The starting design is an 88-residue minibinder that sets its β-sheet against a DUF3168 domain-containing protein from Endozoicomonas.

Target sequence: MLNPEQQLVSLLVGVLETVCNQVLLGHAASGIEQGLKPPAVLVQLESISELQQQGSRRKDQWLFNLSAVVPTNDQATYALLELSRTIRQALSNDKALSEHCRKLTFSETQFDIAPSQGQLSFADITLTLETVF

Starting binder sequence: GTEELERYAKEAAESGRLTVKQVAEEALERYGYHPYLFLIPAEVDGEPYTQVFLLNEEERVRVFIFLKLDKDGKVVDAKMRAAQLPPR

Folding the sequences together gives this model.
Amino acid sequence: MLNPEQQLVSLLVGVLETVCNQVLLGHAASGIEQGLKPPAVLVQLESISELQQQGSRRKDQWLFNLSAVVPTNDQATYALLELSRTIRQALSNDKALSEHCRKLTFSETQFDIAPSQGQLSFADITLTLETVF
Amino acid sequence: GTEELERYAKEAAESGRLTVKQVAEEALERYGYHPYLFLIPAEVDGEPYTQVFLLNEEERVRVFIFLKLDKDGKVVDAKMRAAQLPPR
Repeated sequence: MLNPEQQLVSLLVGVLETVCNQVLLGHAASGIEQGLKPPAVLVQLESISELQQQGSRRKDQWLFNLSAVVPTNDQATYALLELSRTIRQALSNDKALSEHCRKLTFSETQFDIAPSQGQLSFADITLTLETVF
Repeated sequence: GTEELERYAKEAAESGRLTVKQVAEEALERYGYHPYLFLIPAEVDGEPYTQVFLLNEEERVRVFIFLKLDKDGKVVDAKMRAAQLPPR
């Protein structure tokens, strides 16, 4: 059985899986030989910061980096714009996720368009949200 | 920073004796760059390379090391690119 924090992360990953077939949580384990098959979303939990104590529960702010990854080609910018928009909409509109957190904010998306075909290009999306557990 | 890691990667390639995994492990142990994806196919100047993605959270930098392998899986060429991550 998952604790509330684990359940939140599981829900986040699940929503992302509705819009992208490959979603990877955290760092790859050393020695993983399976390839990345773009388009993909990489999920990194960056931090959890206490905002205040509310009785026996904590109000926390969570910071995630969500990296949308596509193959670099002449359509990469459009593909990243489309995937990043779809990610933001899916997370903002999911009812189950909204029952476990609030104040989802997408503060910045930074784009890294690789210089050569055959490389990978990224949209790194900063997501913050709040929980009371 | 990234300059030291790039120098190491080039030295590794000049030796011709290291695997991708060994380069990634040294990047972590000596230079503080955490490898998080391995063995991803890439093309550099029309030739096949493999790449390792590494993260340095304190510097907020993602590094891509492009490694060319010989038939025995040893690194024989290395190129590197860095990208700044969004601020926290």

All structures here are modelled, and every effect on binding is a prediction drawn from them, not a measurement.

Binder F53, R62 and F64 gather around target F122, with F53 also covering target L120. Binder Y36 rests against target H27 and L42, while binder L37 and I40 meet L36 in a target loop. The rim is charged: binder R62 pairs with target D124, binder R81 with target D112, and binder R60 and R88 with target E46.

## Candidate 1: Y36F+I40D

The model says Y36F+I40D strengthens the interface with the target. Without its hydroxyl, the ring on binder strand 1 keeps target H27 and trades target L42 for L24 and S30. Binder loop residue 40 leaves target L36 and finds no stable partner, while binder K21 and E25 reach target I32. Phenylalanine may suit the apolar surface near target L24, although neither edit is tested alone. Both are carried forward, and this candidate becomes the reference, the best design so far.

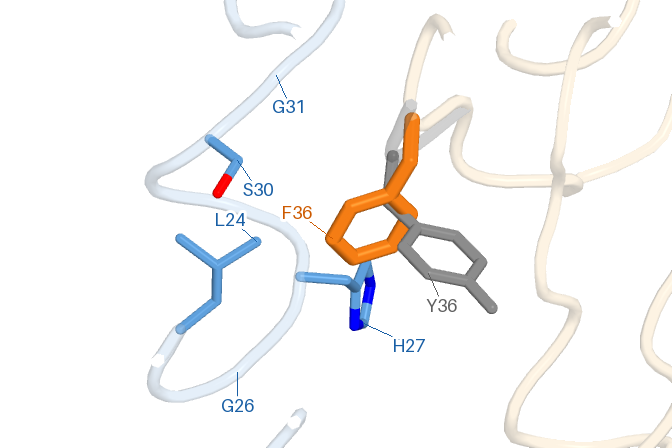
Y36F beside target L24, H27 and S30, with the old binder overlaid on the new pose, the old side chain gray, the new one orange and target residues blue. In every panel, a dashed line is a polar contact in that particular model; the text goes by what most predictions agree on, which may be fewer bonds.

## Candidate 2: Q51S+R62W

For the Q51S+R62W variant, binding probably deteriorates sharply. In the reference, Q51 on binder strand 3 hydrogen-bonds to the backbone of target G118, and R62 on strand 4 lies against target F122 while pairing with target D112 and D124. The variant cannot be placed reliably. Serine may be too short for the hydrogen bond, and tryptophan offers the aspartates no charge. The reference is unchanged.

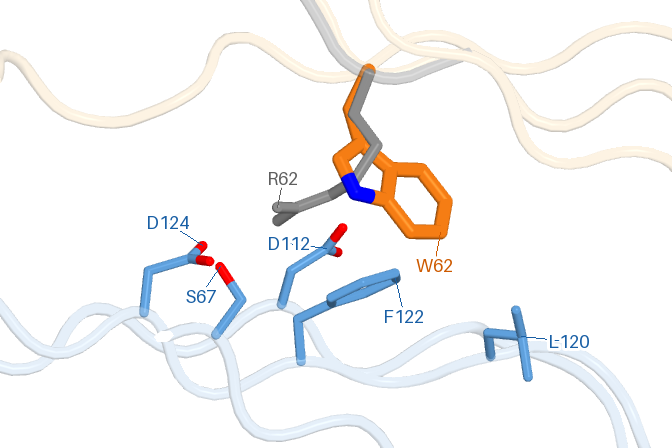
R62W overlaid on the reference pose, near target D112, F122 and D124.

## Candidate 3: Q51N+R62Y

Given Q51N+R62Y, predicted binding drops steeply, and neither edit is kept. No dependable complex emerges. Asparagine retains the amide that meets target G118 but is a methylene shorter; tyrosine could cover target F122 but cannot form salt bridges with target D112 and D124. Lost reach, lost charge or both may be responsible.

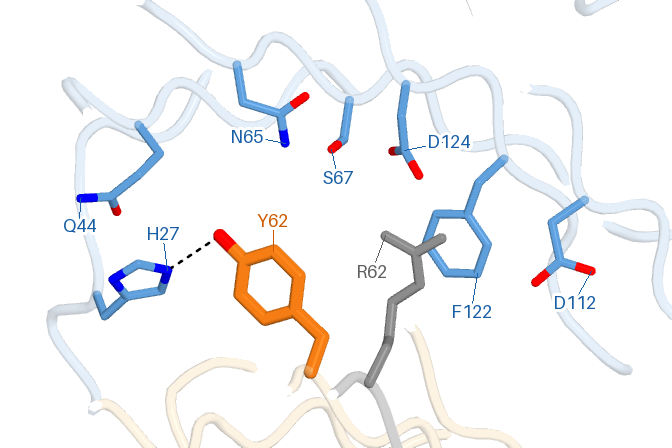
R62Y among target S67, D112, F122 and D124.

## Candidate 4: R81I+A83L

The model says R81I+A83L greatly weakens the interface. On strand 5 of the reference, R81 pairs with target D112 and leans on target A114, while binder A83 only grazes D112. The variant's placement is uncertain, but these hydrocarbon side chains would plausibly crowd the carboxylate while depriving it of a partner. The reference stands.

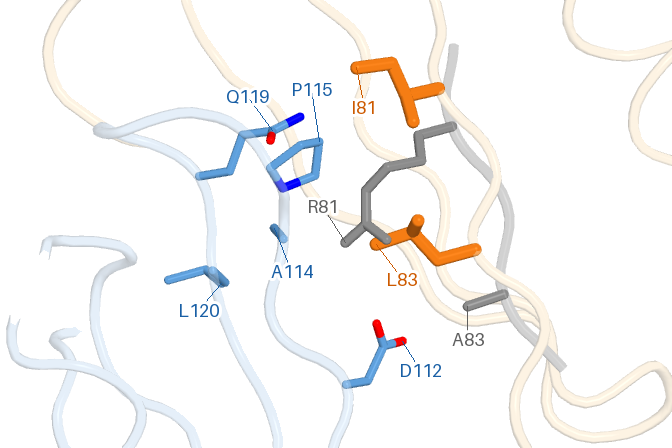
R81I+A83L near target D112, A114 and P115.

## Candidate 5: F36Q+R60Y

For F36Q+R60Y, binding probably deteriorates, and the edits are dropped. Binder Q36 touches target A28 in place of the L24, H27 and S30 surface that phenylalanine covers. On binder strand 4, Y60 reduces the salt bridge with target E46 to a hydrogen bond. Binder F53 also loses target L36, and binder E57 its hydrogen bond to target H27. Both poorer burial and weaker charge pairing could contribute.

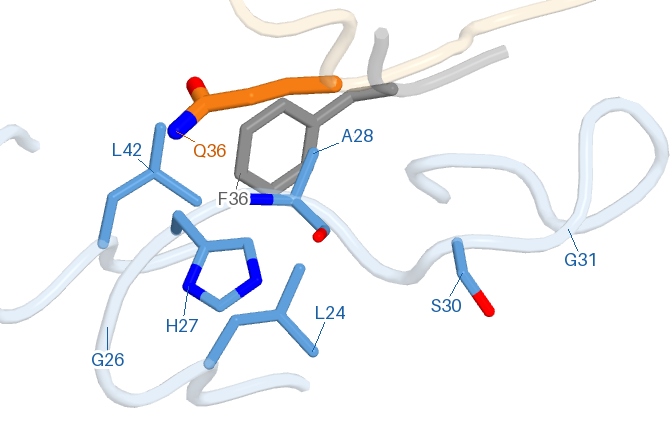
F36Q beside target L24, H27, A28 and S30.

## Candidate 6: L37N+R81L

With L37N+R81L, predicted binding falls far below that of the reference, which is retained. L37 on binder strand 1 ordinarily contacts target I32 and shares a backbone hydrogen bond with target L36. The variant has no trustworthy pose. Asparagine is presumably a poorer neighbour for isoleucine, and leucine cannot reproduce the salt bridge from binder R81 to target D112.

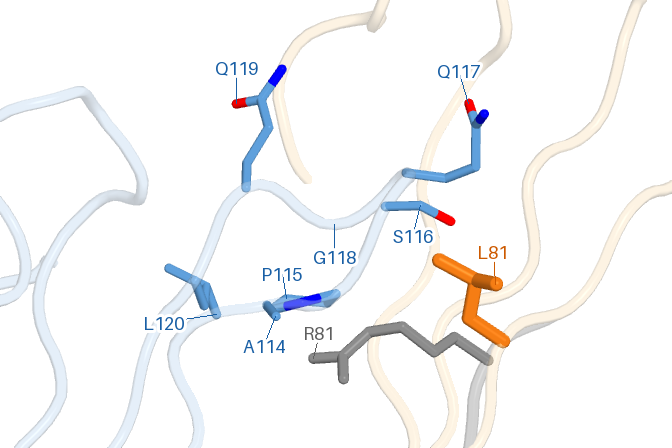
R81L near target A114, P115 and Q119.

## Candidate 7: E25R+F38V

The model says E25R+F38V greatly strengthens the interface. V38 on binder strand 1 keeps target L36 and L120 but gives up target P38. On binder helix 2, residue 25 now only brushes target I32, and binder L37 loses that contact. The gains lie in the adjoining loop: binder L39 forms a backbone hydrogen bond with target L36 and rests against target K37, which now pairs with binder D40. The smaller, strand-favoring valine may let the backbones approach, though its effect is not separated from that of E25R. This candidate becomes the reference.

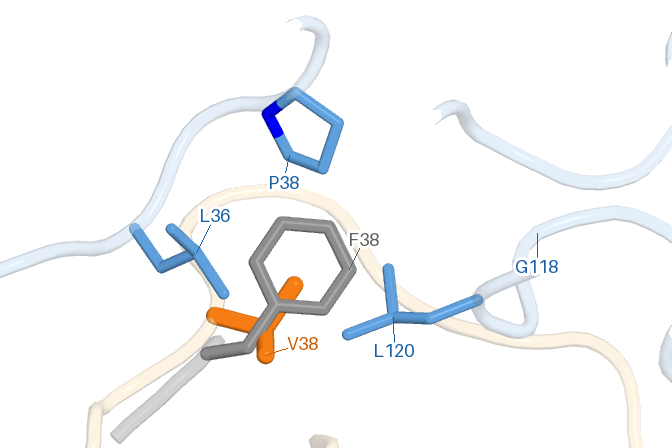
F38V with target L36, P38 and L120.

## Candidate 8: D40K+R81M

For D40K+R81M, binding probably deteriorates severely, so the reference holds. The model settles on no reliable arrangement. Each edit removes a salt bridge: binder K40 would put a like charge beside target K37, and binder M81 has much of arginine's length but no charge for target D112.

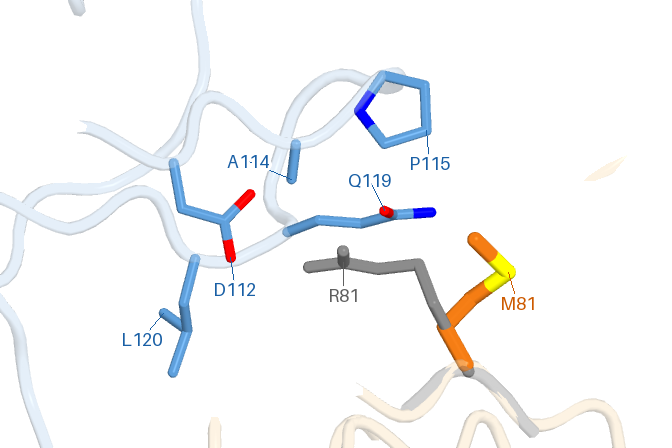
R81M overlaid on the reference pose, near target D112, A114 and P115.

## Candidate 9: Q51N+E57R

Given Q51N+E57R, computed binding drops sharply, and neither edit is adopted. Binder N51 only skims target G118, without the hydrogen bond. Binder A42 loses target G118 and Q119, and binder E43 loses its backbone bond to target Q117. Binder loop residue 57 exchanges its hydrogen bond to target H27 for one to target Q44. Removing the like charge near target E46 apparently cannot offset the looser hold on both target loops.

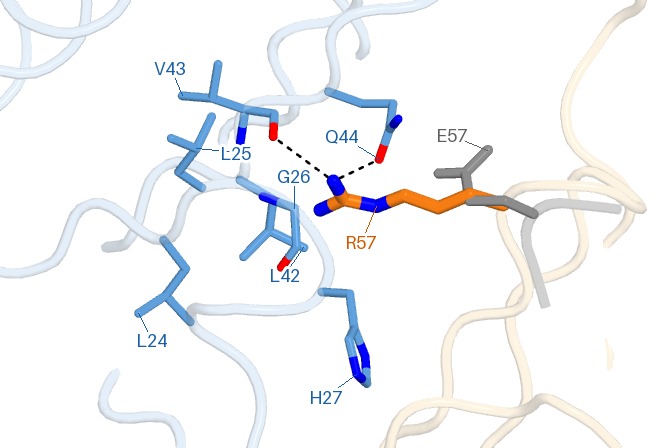
E57R near target H27, L42 and Q44.

## Candidate 10: P35T+R60K

The model says P35T+R60K leaves the interface about as strong as before. T35 on binder strand 1 contacts target I32 as proline does, and binder K60 preserves the salt bridge with target E46. Both positions seem to tolerate a substitute that does the same job. With no clear gain, the reference stays.

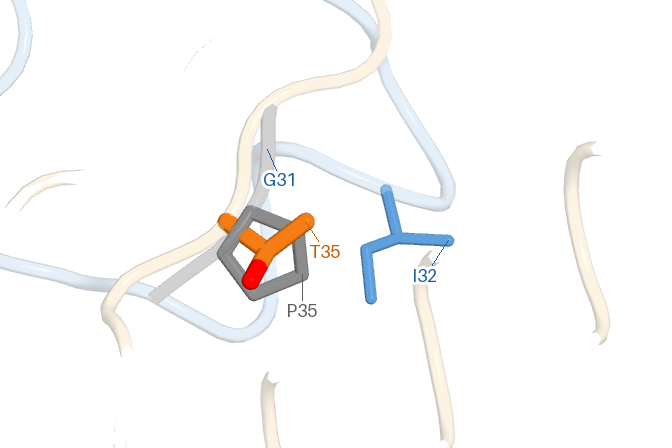
P35T beside target G31 and I32.

## Candidate 11: P41S+Q51S

For P41S+Q51S, binding probably deteriorates greatly, and the pair is set aside. Binder loop residue P41 makes only marginal contact with target G118, whereas binder Q51 hydrogen-bonds to its backbone. The variant's pose is unresolved. Serine may again fall short at position 51, and removing proline may loosen the loop.

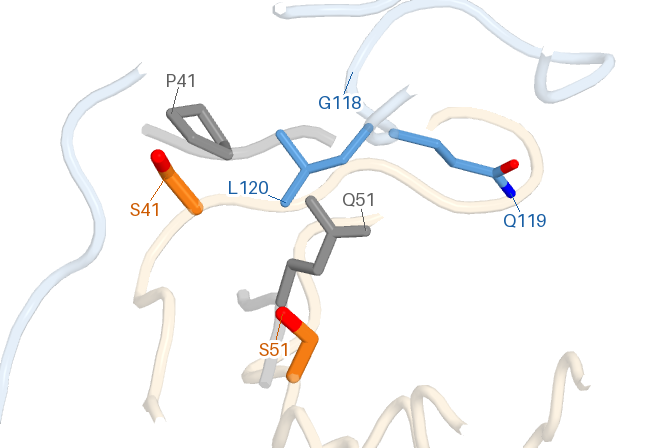
P41S+Q51S near target G118, Q119 and L120.

## Candidate 12: F66Y+A83K

With F66Y+A83K, predicted binding rises. Where alanine hardly reaches target D112, K83 on binder strand 5 lies against it and forms a salt bridge. Y66 on strand 4 keeps phenylalanine's contact with target Q119. The new charge pair is the more visible explanation, though tyrosine may also suit its polar neighbour. The gain comes despite the loss of the salt bridge between binder R60 and target E46. Both edits enter the reference.

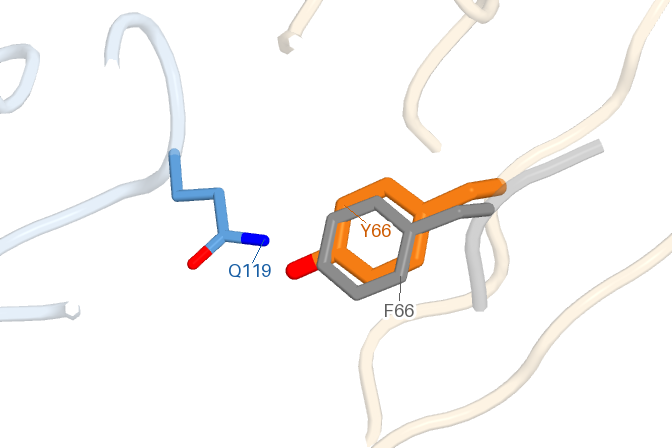
F66Y beside target Q119.

## Candidate 13: L37M+Q51I

The model says L37M+Q51I severely weakens the interface, and it yields no credible pose. Binder L37 bonds to target L36 through its backbone, which methionine could in principle also do. Isoleucine, however, cannot supply the side-chain hydrogen bond from binder Q51 to target G118, making it the likelier cause. The reference is kept.

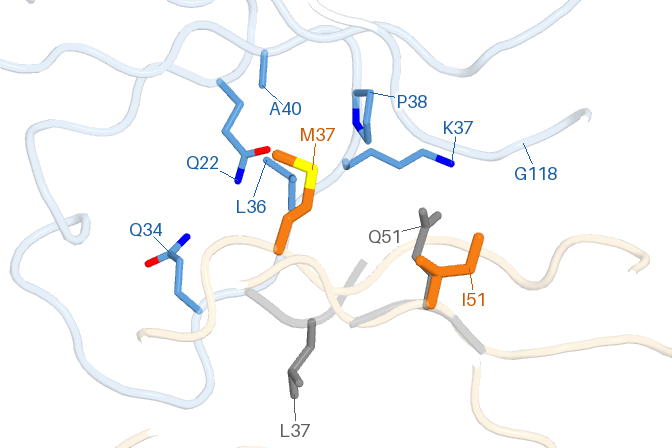
L37M+Q51I overlaid on the reference pose, with target L36, K37 and G118.

## Candidate 14: F36D+L39F

For F36D+L39F, binding probably deteriorates drastically, and neither edit is retained. In the reference, binder F36 sits against target L24 and L36, while binder L39 bonds to the backbone of target L36 and contacts target K37. The variant cannot be positioned with confidence. A carboxylate between leucines is likely costly, and a ring at binder position 39 may disturb the backbone pairing.

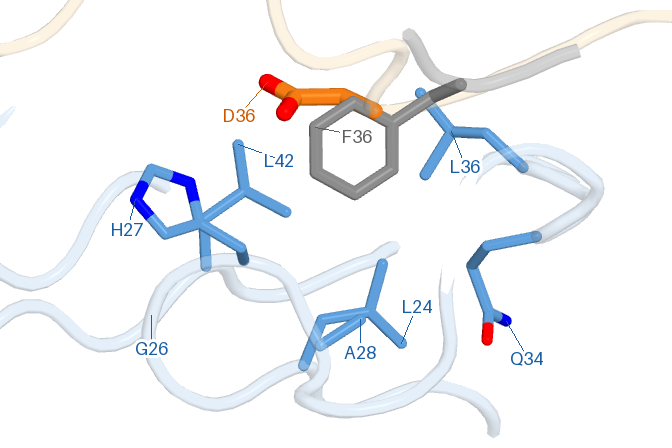
F36D overlaid on the reference pose, near target L24, H27 and L36.

## Candidate 15: F36L+A42L

Given F36L+A42L, expected binding drops steeply, leaving the reference in place. Leucine at binder position 36 leaves target L24 and L36 for H27 and a backbone bond to target G31. On binder strand 2, leucine at position 42 keeps target Q119 but loses G118. Binder L37 loses its backbone bond to target L36, and binder V38 moves from target L36 and L120 to I32. Strand 1 appears to slip, suggesting that shape matters here as well as hydrophobicity.

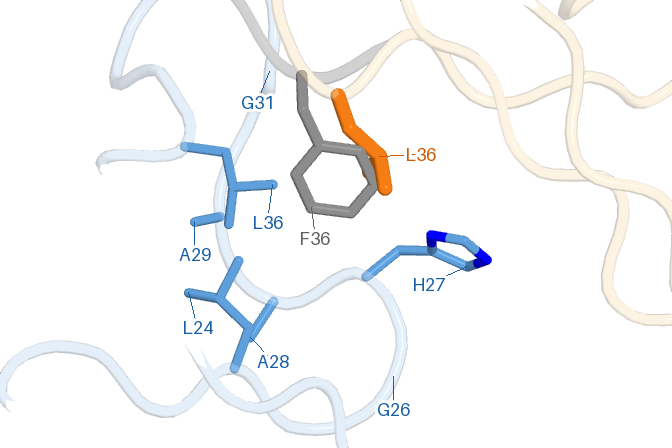
F36L among target L24, H27, G31 and L36.

## Candidate 16: L37G+E57R

The model says L37G+E57R greatly weakens the interface. Binder G37 lacks the backbone bond to target L36 and only grazes target I32 and G35. Binder F36 and V38 also lose target L36, and V38 loses target L120. Because binder R57 keeps the contacts with target H27, the likelier cause is that flexible glycine unsettles strand 1. The reference is unchanged.

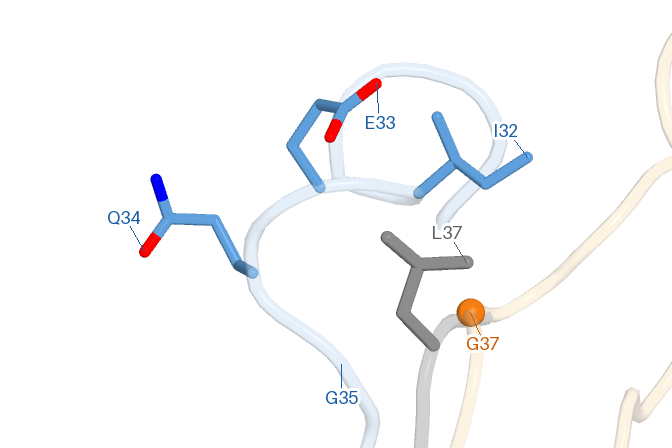
L37G beside target I32, E33, Q34 and G35.

## The resulting design and the target's preferences

Candidate 12 is the best overall, carrying E25R+Y36F+F38V+I40D+F66Y+A83K. Its interface is modelled with confidence, and its predicted binding is far better than that of the start.

Final binder sequence: GTEELERYAKEAAESGRLTVKQVAREALERYGYHPFLVLDPAEVDGEPYTQVFLLNEEERVRVFIYLKLDKDGKVVDAKMRAKQLPPR

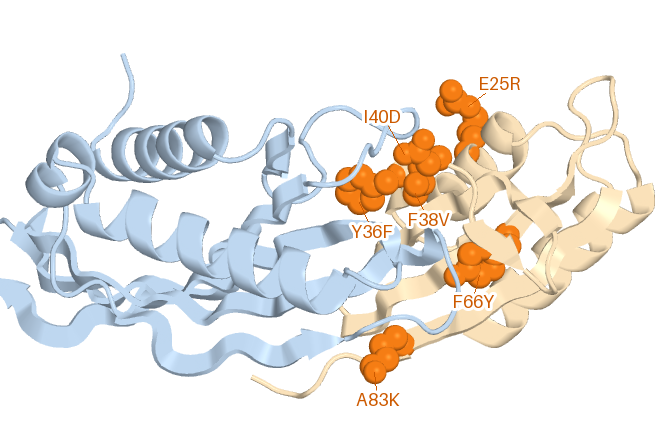
The final complex, with the target pale blue, the binder pale orange and side chains that differ from the start as orange spheres.

The predictions favor a binder whose residues 37 and 39, both leucine here, pair through their backbones with target L36. Around them, they favor phenylalanine at binder position 36 against target L24 and L36, a compact valine at 38 against target L36 and L120, and aspartate at 40 opposite target K37. Binder F53 and F64, never varied, supply aromatic cover for target L120 and F122.

At the polar edges, the preferred binder has glutamine at 51 to reach the backbone of target G118, with a small A42 and the backbone of E43 holding the same loop. It also presents positive side chains at 62, 81 and 83 toward target D112 and D124, although R81 is not among the final contacts. Binder positions 35 and 60 accept threonine and lysine.

Since the edits come in pairs, each single-position preference is an inference. With that limit, the predictions disfavor shortening binder Q51 or making it apolar, removing the charge of R62 or R81, reversing that of D40, replacing the ring at 36 with a nonaromatic side chain, enlarging residue 39 or 42, and placing glycine at 37.